# Reading a Nanobody Interface on a Hemerythrin-like Domain

## The target and its site

The target is a hemerythrin-like metal-binding domain-containing protein from Halobacteroidaceae; the sequence used may be one domain of a longer protein. Domains of this family are typically bundles of helices that hold metal ions. The binder is a nanobody, a single antibody domain that makes contact mainly through three loops, CDR1, CDR2 and CDR3. Both chains are numbered sequentially.

Target sequence: MTVNWNQGLELGIKKIDQQHRAFFEERDKFVTACTQLLKKERDSEINREKIAEVFYFLTDYFKTHFSDEEQLLQEKEYSYYEEHKQRHQKFIKEVQQIKYEFLQTDEINIELVHQLKDKITNWFVNHIAKEDKKIANHL

Starting nanobody: QVQLAESGGGLVQPGGSLRLSCSASGGIDSLEIVGWYRQAPGKQRELVASINLWYDDITNYADSVKGRFTISRDNVEKRVYLEMNNLKPEDTAVYYCNALRYVRLYWGQGTQVTVSS

In silico complex, binder last:
């Protein structure tokens, strides 16, 4: 079952809540784009390149969101800033490694796309519920 | 187009050290990830180490080389290095540099590393 945006994820920080809501839109764009590409394209190399492009834009979203959040934490002198930044770095490393391995995979299919979607969604929801809410309580 | 060139391979005794180097046409500044792979005869090619040039030079290592190998970048020479220490006969393989740029992977031609008495 796919988790969607809901009020239980709100932190009460307008810029951050807007970015968190936008994650679910970007996730859905990723899944839709990959699904459409897999339906239309029969050449595996063309599909690989176009899906890699979708990965690139999703990764760019994460880099931007985390940079904005980290900047806010620095400005507010959040006492667990380094720990939070390290979790962002670990996530980005994992996503980049998935992209790197994906580009070397012989066969790309819908089930793999959904597995990646679920992994990314679960990480992001847990990140909001555990780490970002802790930030809101301490600011 | 990106052309990758490896160097630094050779013959070394067990316990010895080698430093592999990877260069890219046009430099490394536009590369996202650079990795070192190896392939021994009769085996599948495997990841040895990778470095994420876009995100704080975050590195990843195969379990079999952790603590012995170090991947790094040199911003002056525009190269990525694999320093290999305490080499073992099972490290014998052709070592390949590869790089991710935007949506494509590029591979070098490989350099032979042989660990033998």
């Amino acid at each position: 079952m796919t988790v969607n945006w809901n009020q239980g994820l709100e932190l009460g920080i307008k810029k951050i809540d807007q970015q968190h809501r936008a994650f679910f839109e970007e996730r859905d764009k990723f899944v839709t784009a990959c699904t459409q590409l897999l339906k239309k394209e029969r050449d595996s190399e063309i599909n690989r390149e176009k899906i890699a492009e979708v990965f690139y834009f999703l990764t760019d979203y994460f880099k931007t969101h985390f940079s904005d959040e980290e900047q806010l934490l620095q400005e507010k002198e959040y006492s667990y800033y380094e720990e939070h930044k390290q979790r962002h770095q670990k996530f980005i490393k994992e996503v980049q490694q998935i992209k790197y391995e994906f580009l070397q995979t012989d066969e790309i299919n819908i089930e793999l796309v959904h597995q990646l979607k679920d992994k990314i969604t679960n990480w992001f929801v847990n990140h909001i519920a555990k780490e970002d809410k802790k930030i809101a309580n301490h600011l | 187009q990106v052309q990758l060139a490896e160097s630094g391979g050779g013959l070394v005794q067990p316990g010895g050290s080698l430093r592999l180097s990877c260069s890219a046409s046009g430099g490394i500044d536009s590369l996202e990830i650079v990795g070192w792979y190896r392939q021994a005869p009769g085996k599948q090619r495997e990841l040895v180490a990778s470095i994420n040039l876009w995100y704080d030079d975050i590195t990843n290592y195969a379990d079999s080389v952790k603590g012995r190998f170090t991947i790094s970048r040199d911003n002056v020479e525009k190269r990525v290095y694999l320093e290999m220490n305490n080499l073992k006969p099972e490290d014998t393989a052709v070592y390949y540099c590869n790089a991710l740029r935007y949506v494509r992977l590029y591979w070098g031609q490989g350099t032979q590393v042989t660990v033998s008495s």

The structures and outcomes below are all computer predictions, and nothing here was measured.

The site lies on helices, in two stretches of the target: E49 to E70 and K85 to Q104. It mixes charged residues (E49, E53, E70, K63, K93, K99) with greasy and aromatic ones (A52, I92, L103, Y56, Y100). In the starting model, binder E32 paired with target K99 and binder R104 with target E49, while CDR2 and CDR3 covered much of the surface between. Each trial was compared with the reference, the best design so far.

## CDR2, CDR3 and the end of CDR1

Trial 1 combined two edits, Y55->W in CDR2 and V103->R in CDR3. Predicted binding was about the same, so the reference stayed. Y55 had touched target I92; W55 lay against Q89, I92 and K93 and hydrogen-bonded to Q96. V103 had rested on A52 and E53, whereas R103 met Y56. Binder R104 lost its salt bridge with E49. Gains and losses may have offset each other, and the pair cannot show what either edit did alone.

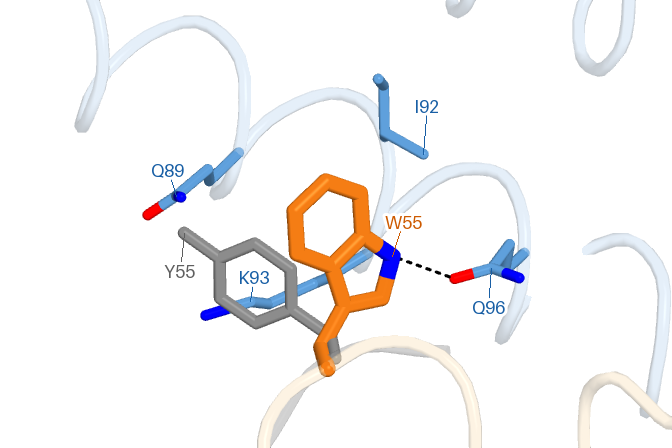
Close-up of Y55->W near target residues Q89, I92, K93 and Q96, with the old side chain in gray, the new one in orange and the target in blue. Throughout, dashed lines are the polar contacts of just the one model drawn; a bond that most other predictions lack is treated as absent in the text.

Trial 2 made one edit, G35->D, in CDR1. The variant was predicted to bind far more weakly, and the reference was kept. G35 had made only slight contact with target Y100, and the model could not place D35 reliably. A likely reason is that the edit put a negative charge where the binder had no side chain at all.

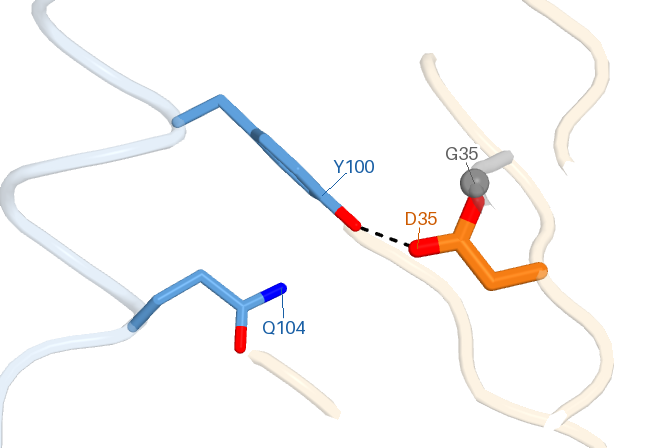
Close-up of G35->D, with target residues Y100 and Q104.

## CDR3 around K99, Y100 and L103

Trial 3 paired N98->K with L100->I, both in CDR3. The pair ranked lower in the predictions, and the reference did not change. N98 had hydrogen-bonded to target Y100, and L100 had lain against K99 and L103. Neither new side chain had a dependable position. The added lysine charge may have suited this spot poorly, but the trial does not separate the two edits.

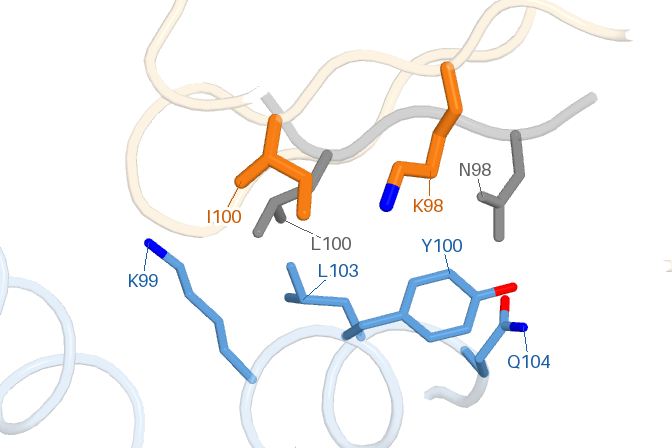
Close-up of L100->I and N98->K, with target residues K99, Y100, L103 and Q104.

Trial 4 tested L100->Y in CDR3. It was inferior by the predicted score, so L100 remained in the reference. L100 had offered a compact greasy surface to K99 and L103; the placement of Y100 on the binder was too uncertain to describe. Tyrosine is bulkier and more polar, which may be why it fitted less well.

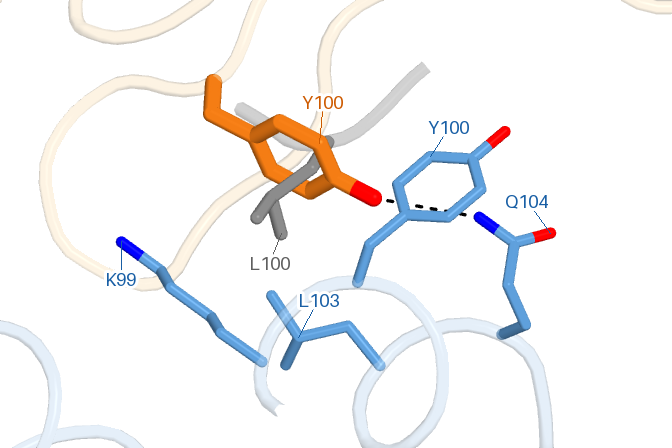
Close-up of L100->Y, with target residues K99, Y100, L103 and Q104.

Trial 5 tested L100->K at the same position. This edit was predicted to destabilize the complex strongly, and it was not carried forward. The contacts at stake were again those with K99 and L103, and the lysine had no trustworthy pose. Lysine brings a positive charge towards target K99, which is also positive, so repulsion is a plausible cause.

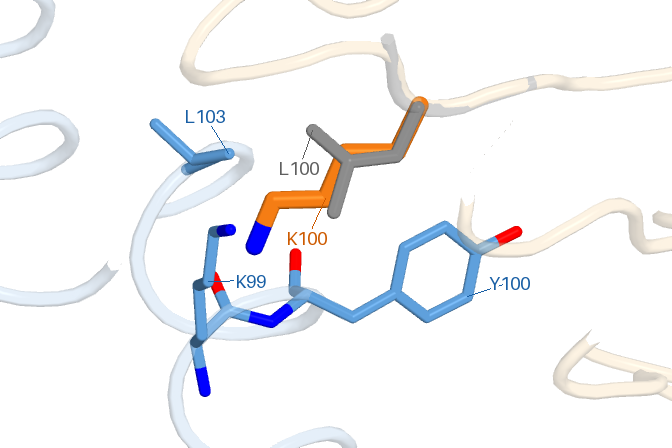
Close-up of L100->K laid onto the earlier design's pose, with target residues K99, Y100 and L103.

## CDR3 beside E53, CDR2 beside K63

Trial 6 made the edit V103->I in CDR3. Predicted binding was stronger, and the variant became the reference. V103 had touched target A52 and E53; I103 kept both and added E49. Elsewhere, binder D56 gained a salt bridge with K85, and N52 came to rest on Q96. Isoleucine is a slightly larger version of valine with the same branching next to the backbone, so it may simply have filled the spot better.

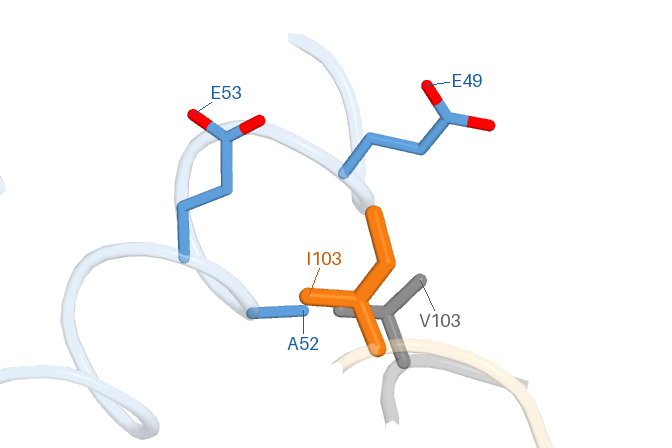
Close-up of V103->I, with target residues E49, A52 and E53.

Trial 7 made the edit W54->F in CDR2. It ranked about level with the reference in the predictions, and W54 was retained. W54 had lain against target Y56, D60 and K63; F54 kept K63 and met I92 and Q96 instead. N52 lost its contact with Q96. The smaller ring still offered an aromatic surface, which may explain why so little changed.

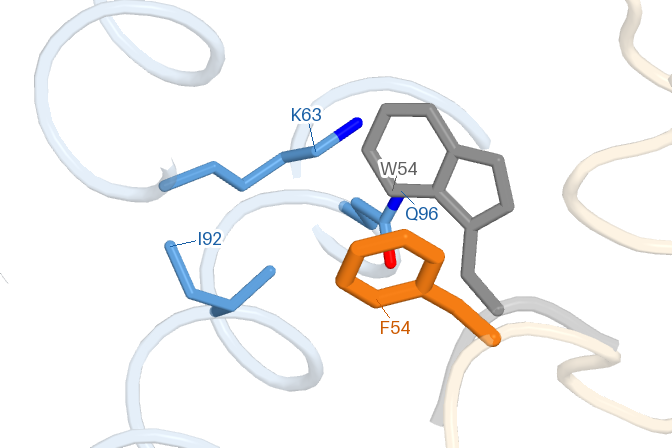
Close-up of W54->F, with target residues K63, I92 and Q96.

## Either side of Y100

Trial 8 returned to G35->D in CDR1, now on the updated reference. The complex was again predicted to be much less stable, and the edit was dropped. Here the backbone of G35 had hydrogen-bonded to target Y100, while D35 had no well-defined position. As before, the new negative charge is a reasonable suspect.

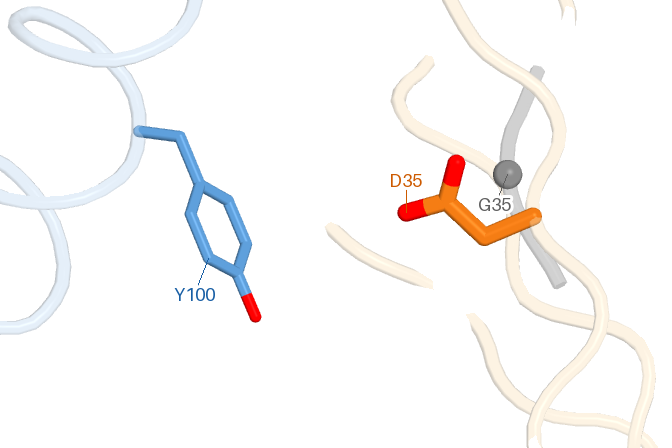
Close-up of G35->D on the updated reference, with target residue Y100.

Trial 9 made the edit L105->E in CDR3. It ranked far lower in the predictions, leaving the reference as it was. L105 had lain against target Y100, L103 and Q104, and the model gave E105 no reliable placement. Swapping a greasy side chain for a charged one next to L103 probably cost favorable contact.

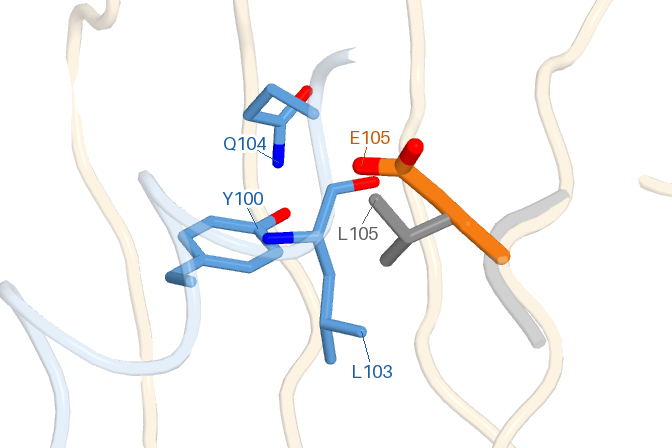
Close-up of L105->E laid onto the earlier design's pose, with target residues Y100, L103 and Q104.

## CDR2 across the helices, with CDR3 alongside

Trial 10 combined N52->Y and W54->F, both in CDR2. The pair was predicted to bind more tightly and became the new reference. N52 had touched only target Q96, whereas Y52 spread over K93, Q96 and Q97. F54 kept K63 but gave up Y56 and D60, and binder N60 gained a hydrogen bond to K93. Since W54->F alone had changed little, the gain probably came from the larger aromatic surface of Y52, or from the two edits acting together.

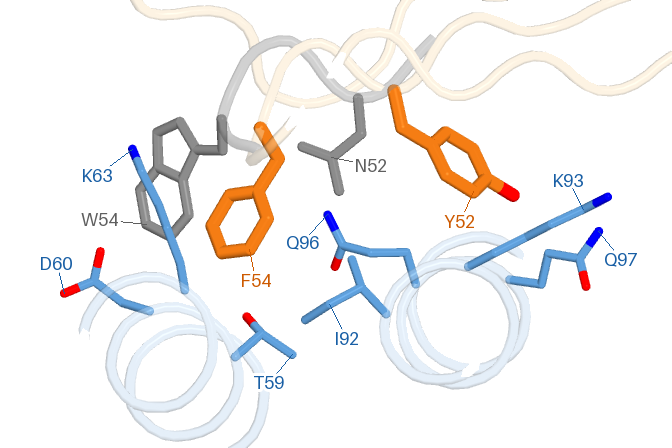
Close-up of W54->F and N52->Y, with target residues T59, D60, K63, I92, K93, Q96 and Q97.

Trial 11 made the edit Y55->D in CDR2. Predicted binding was far weaker, and Y55 stayed. In this reference, Y55 touched target F66, E70, H88, Q89 and I92 and hydrogen-bonded to E70. D55 held no lasting contact, and neighboring D56 lost its salt bridge with K85. Aspartate has no ring and would bring negative charge towards E70, so both may have counted against it.

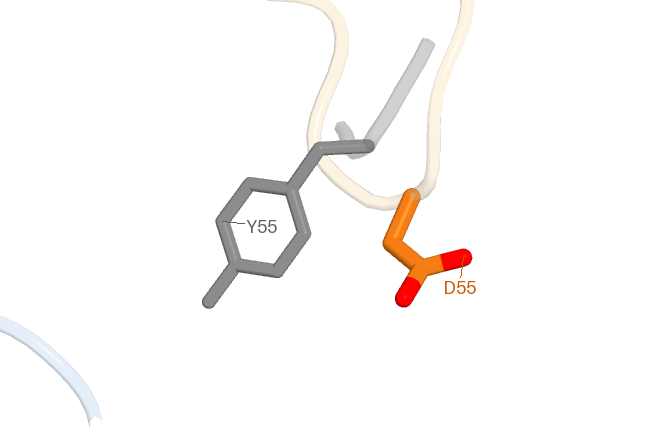
Close-up of Y55->D, with no target residue near enough to be drawn.

Trial 12 combined Y52->F in CDR2 with I103->P in CDR3. The variant was predicted to bind more weakly and was set aside. F52 kept the contacts of Y52 with K93, Q96 and Q97. P103 made only slight contact with L103, in place of E49, A52 and E53, and R104 lost its salt bridge with E49, although Y102 gained contacts with A52, F55 and K99. The contacts point to the proline, but the two edits were never separated.

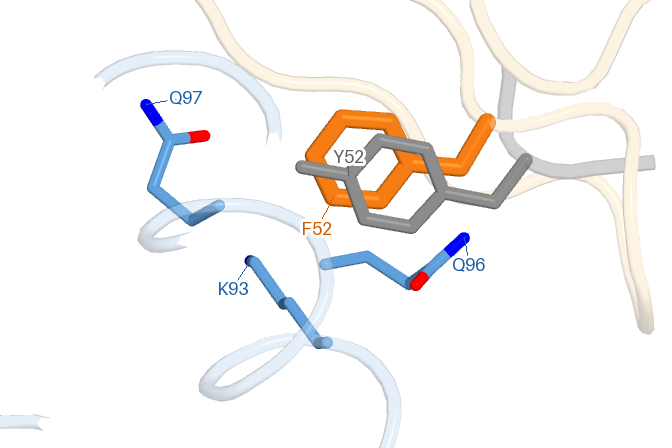
Close-up of Y52->F, with target residues K93, Q96 and Q97.

Trial 13 combined Y52->D and F54->L, both in CDR2. By the predicted score it was greatly inferior, so the reference held. Y52 had covered K93, Q96 and Q97, and F54 had covered K63; each replacement only grazed Q96. Binder Y55 also lost F66 and its hydrogen bond to E70, and D56 lost K85. Losing two aromatic rings at once is a likely cause, though the share of each edit is unknown.

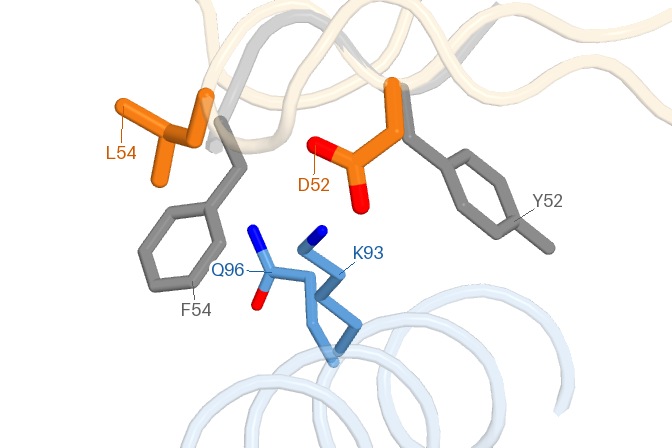
Close-up of Y52->D and F54->L, with target residues K93 and Q96.

## CDR3 from A52 to L103

Trial 14 made the edit I103->L in CDR3. It was predicted to destabilize the complex severely, and I103 was kept. I103 had touched target E49, A52 and E53; L103 on the binder met A52 and Y56. The salt bridge from R104 to E49 and the hydrogen bond from N60 to K93 both disappeared. Leucine matches isoleucine in size and greasiness, so the shape of the side chain appears to matter here.

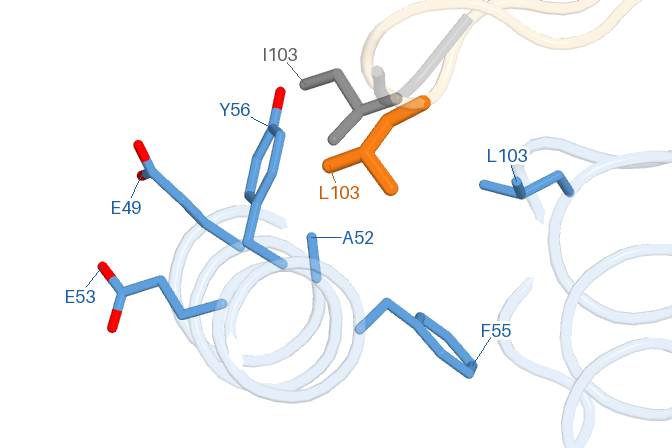
Close-up of I103->L, with target residues E49, A52, E53, F55, Y56 and L103.

Trial 15 made the edit L100->I in CDR3. The prediction barely moved, and the reference kept L100. L100 had lain against target L103, and I100 touched both L103 and Y100. The two side chains are alike in size and greasiness, which fits the result. It also makes N98->K the likelier source of the loss in trial 3, although the reference had changed since then.

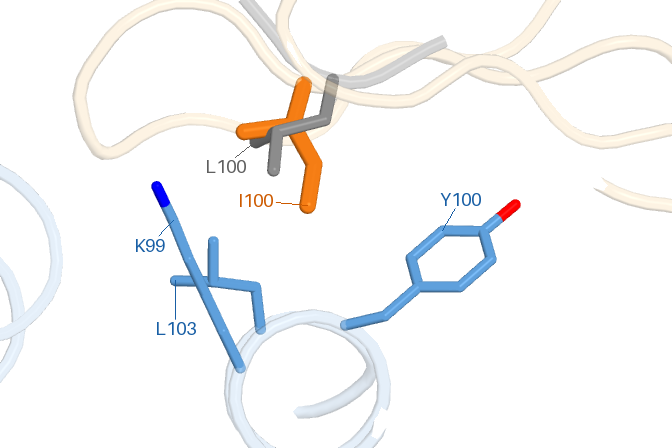
Close-up of L100->I, with target residues K99, Y100 and L103.

## From CDR1 to CDR3

Trial 16 combined G35->Q in CDR1 with F54->Y in CDR2. Predicted binding was essentially unchanged, and neither edit was adopted. G35 had only skimmed target Y100; Q35 lay against it and formed a hydrogen bond. F54 had touched K63, while Y54 also reached T59, D60 and Q96 and hydrogen-bonded to D60. Against that, binder Y37 lost its contact with Y100 and its hydrogen bond to Q104, which may have cancelled the gains.

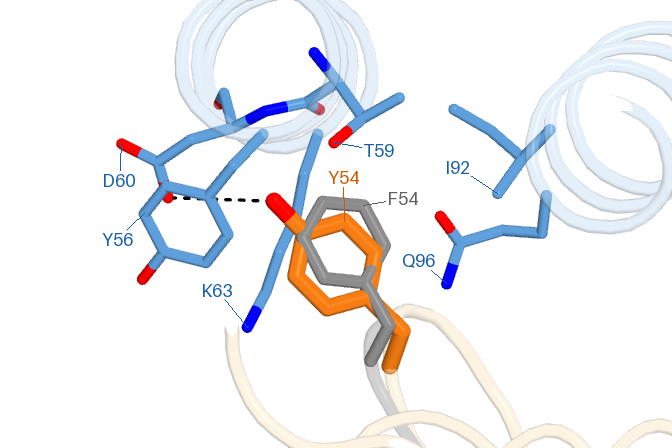
Close-up of F54->Y, with target residues Y56, T59, D60, K63, I92 and Q96.

Trial 17 made the edit Y55->L in CDR2. It ranked lower in the predictions, and Y55 remained. Y55 had touched F66, E70, H88, Q89 and I92 and hydrogen-bonded to E70; L55 touched only I92 and K93. D56 lost its links to K85 and Q89. Leucine is greasy but has neither a ring nor a hydroxyl, which may be what this position missed.

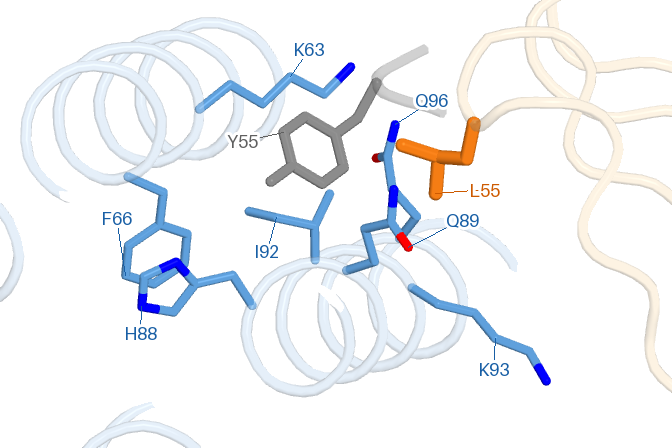
Close-up of Y55->L, with target residues K63, F66, H88, Q89, I92, K93 and Q96.

Trial 18 made the edit R101->L in CDR3. Predicted binding was stronger, and the variant became the reference. Neither R101 nor L101 held a steady contact with the target. Elsewhere, Y52 and I58 came to touch I92, the backbone of G35 hydrogen-bonded to Y100, and N60 lost its hydrogen bond to K93. These small shifts do not clearly explain the gain.

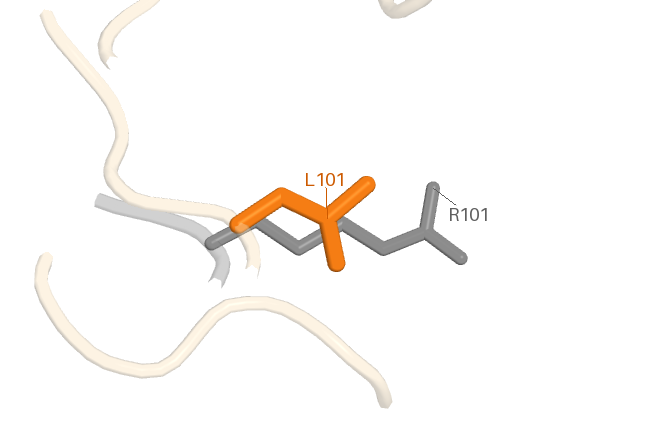
Close-up of R101->L, with no target residue near enough to be drawn.

## The complete interface

The last reference was the best design overall. It carries V103->I, N52->Y, W54->F and R101->L, and it ranked far higher than the starting design in the predictions. Its modelled interface is held with moderate confidence.

Final nanobody: QVQLAESGGGLVQPGGSLRLSCSASGGIDSLEIVGWYRQAPGKQRELVASIYLFYDDITNYADSVKGRFTISRDNVEKRVYLEMNNLKPEDTAVYYCNALLYIRLYWGQGTQVTVSS

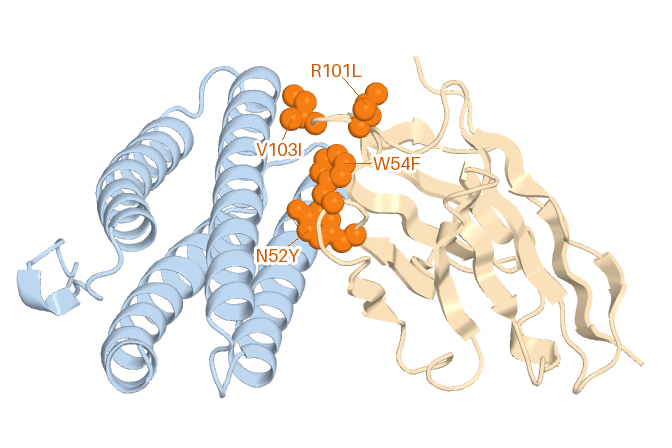
The whole final complex, with the target in pale blue, the binder in pale orange and the side chains that differ from the start as orange spheres.

## What this target wants from a binder

The predictions favor an aromatic CDR2. Position 55 wants a ring, ideally tyrosine, which can lie against F66 and I92 and hydrogen-bond to E70; aspartate and leucine both fell short. Position 54 accepted tryptophan, phenylalanine and, in a pair, tyrosine. Position 52 did well as tyrosine alongside F54, and aspartate there is best avoided, though it was tested only together with F54->L.

In CDR3, the predictions favor compact greasy side chains. Position 100 took leucine or isoleucine, but not tyrosine or lysine. Position 105 suited leucine and not glutamate. Position 103 favored isoleucine over valine and clearly disfavored leucine, so shape matters there as well as greasiness; proline is doubtful, having been tested only in a pair.

Near Y100, position 35 is best without a negative charge. Glutamine was tolerated there in a pair, which hints that charge, more than size, was the trouble with aspartate. The final model also keeps charge pairs worth preserving: E32 with K99, D56 with K85 and R104 with E49. None of these was edited directly, so their individual value remains untested.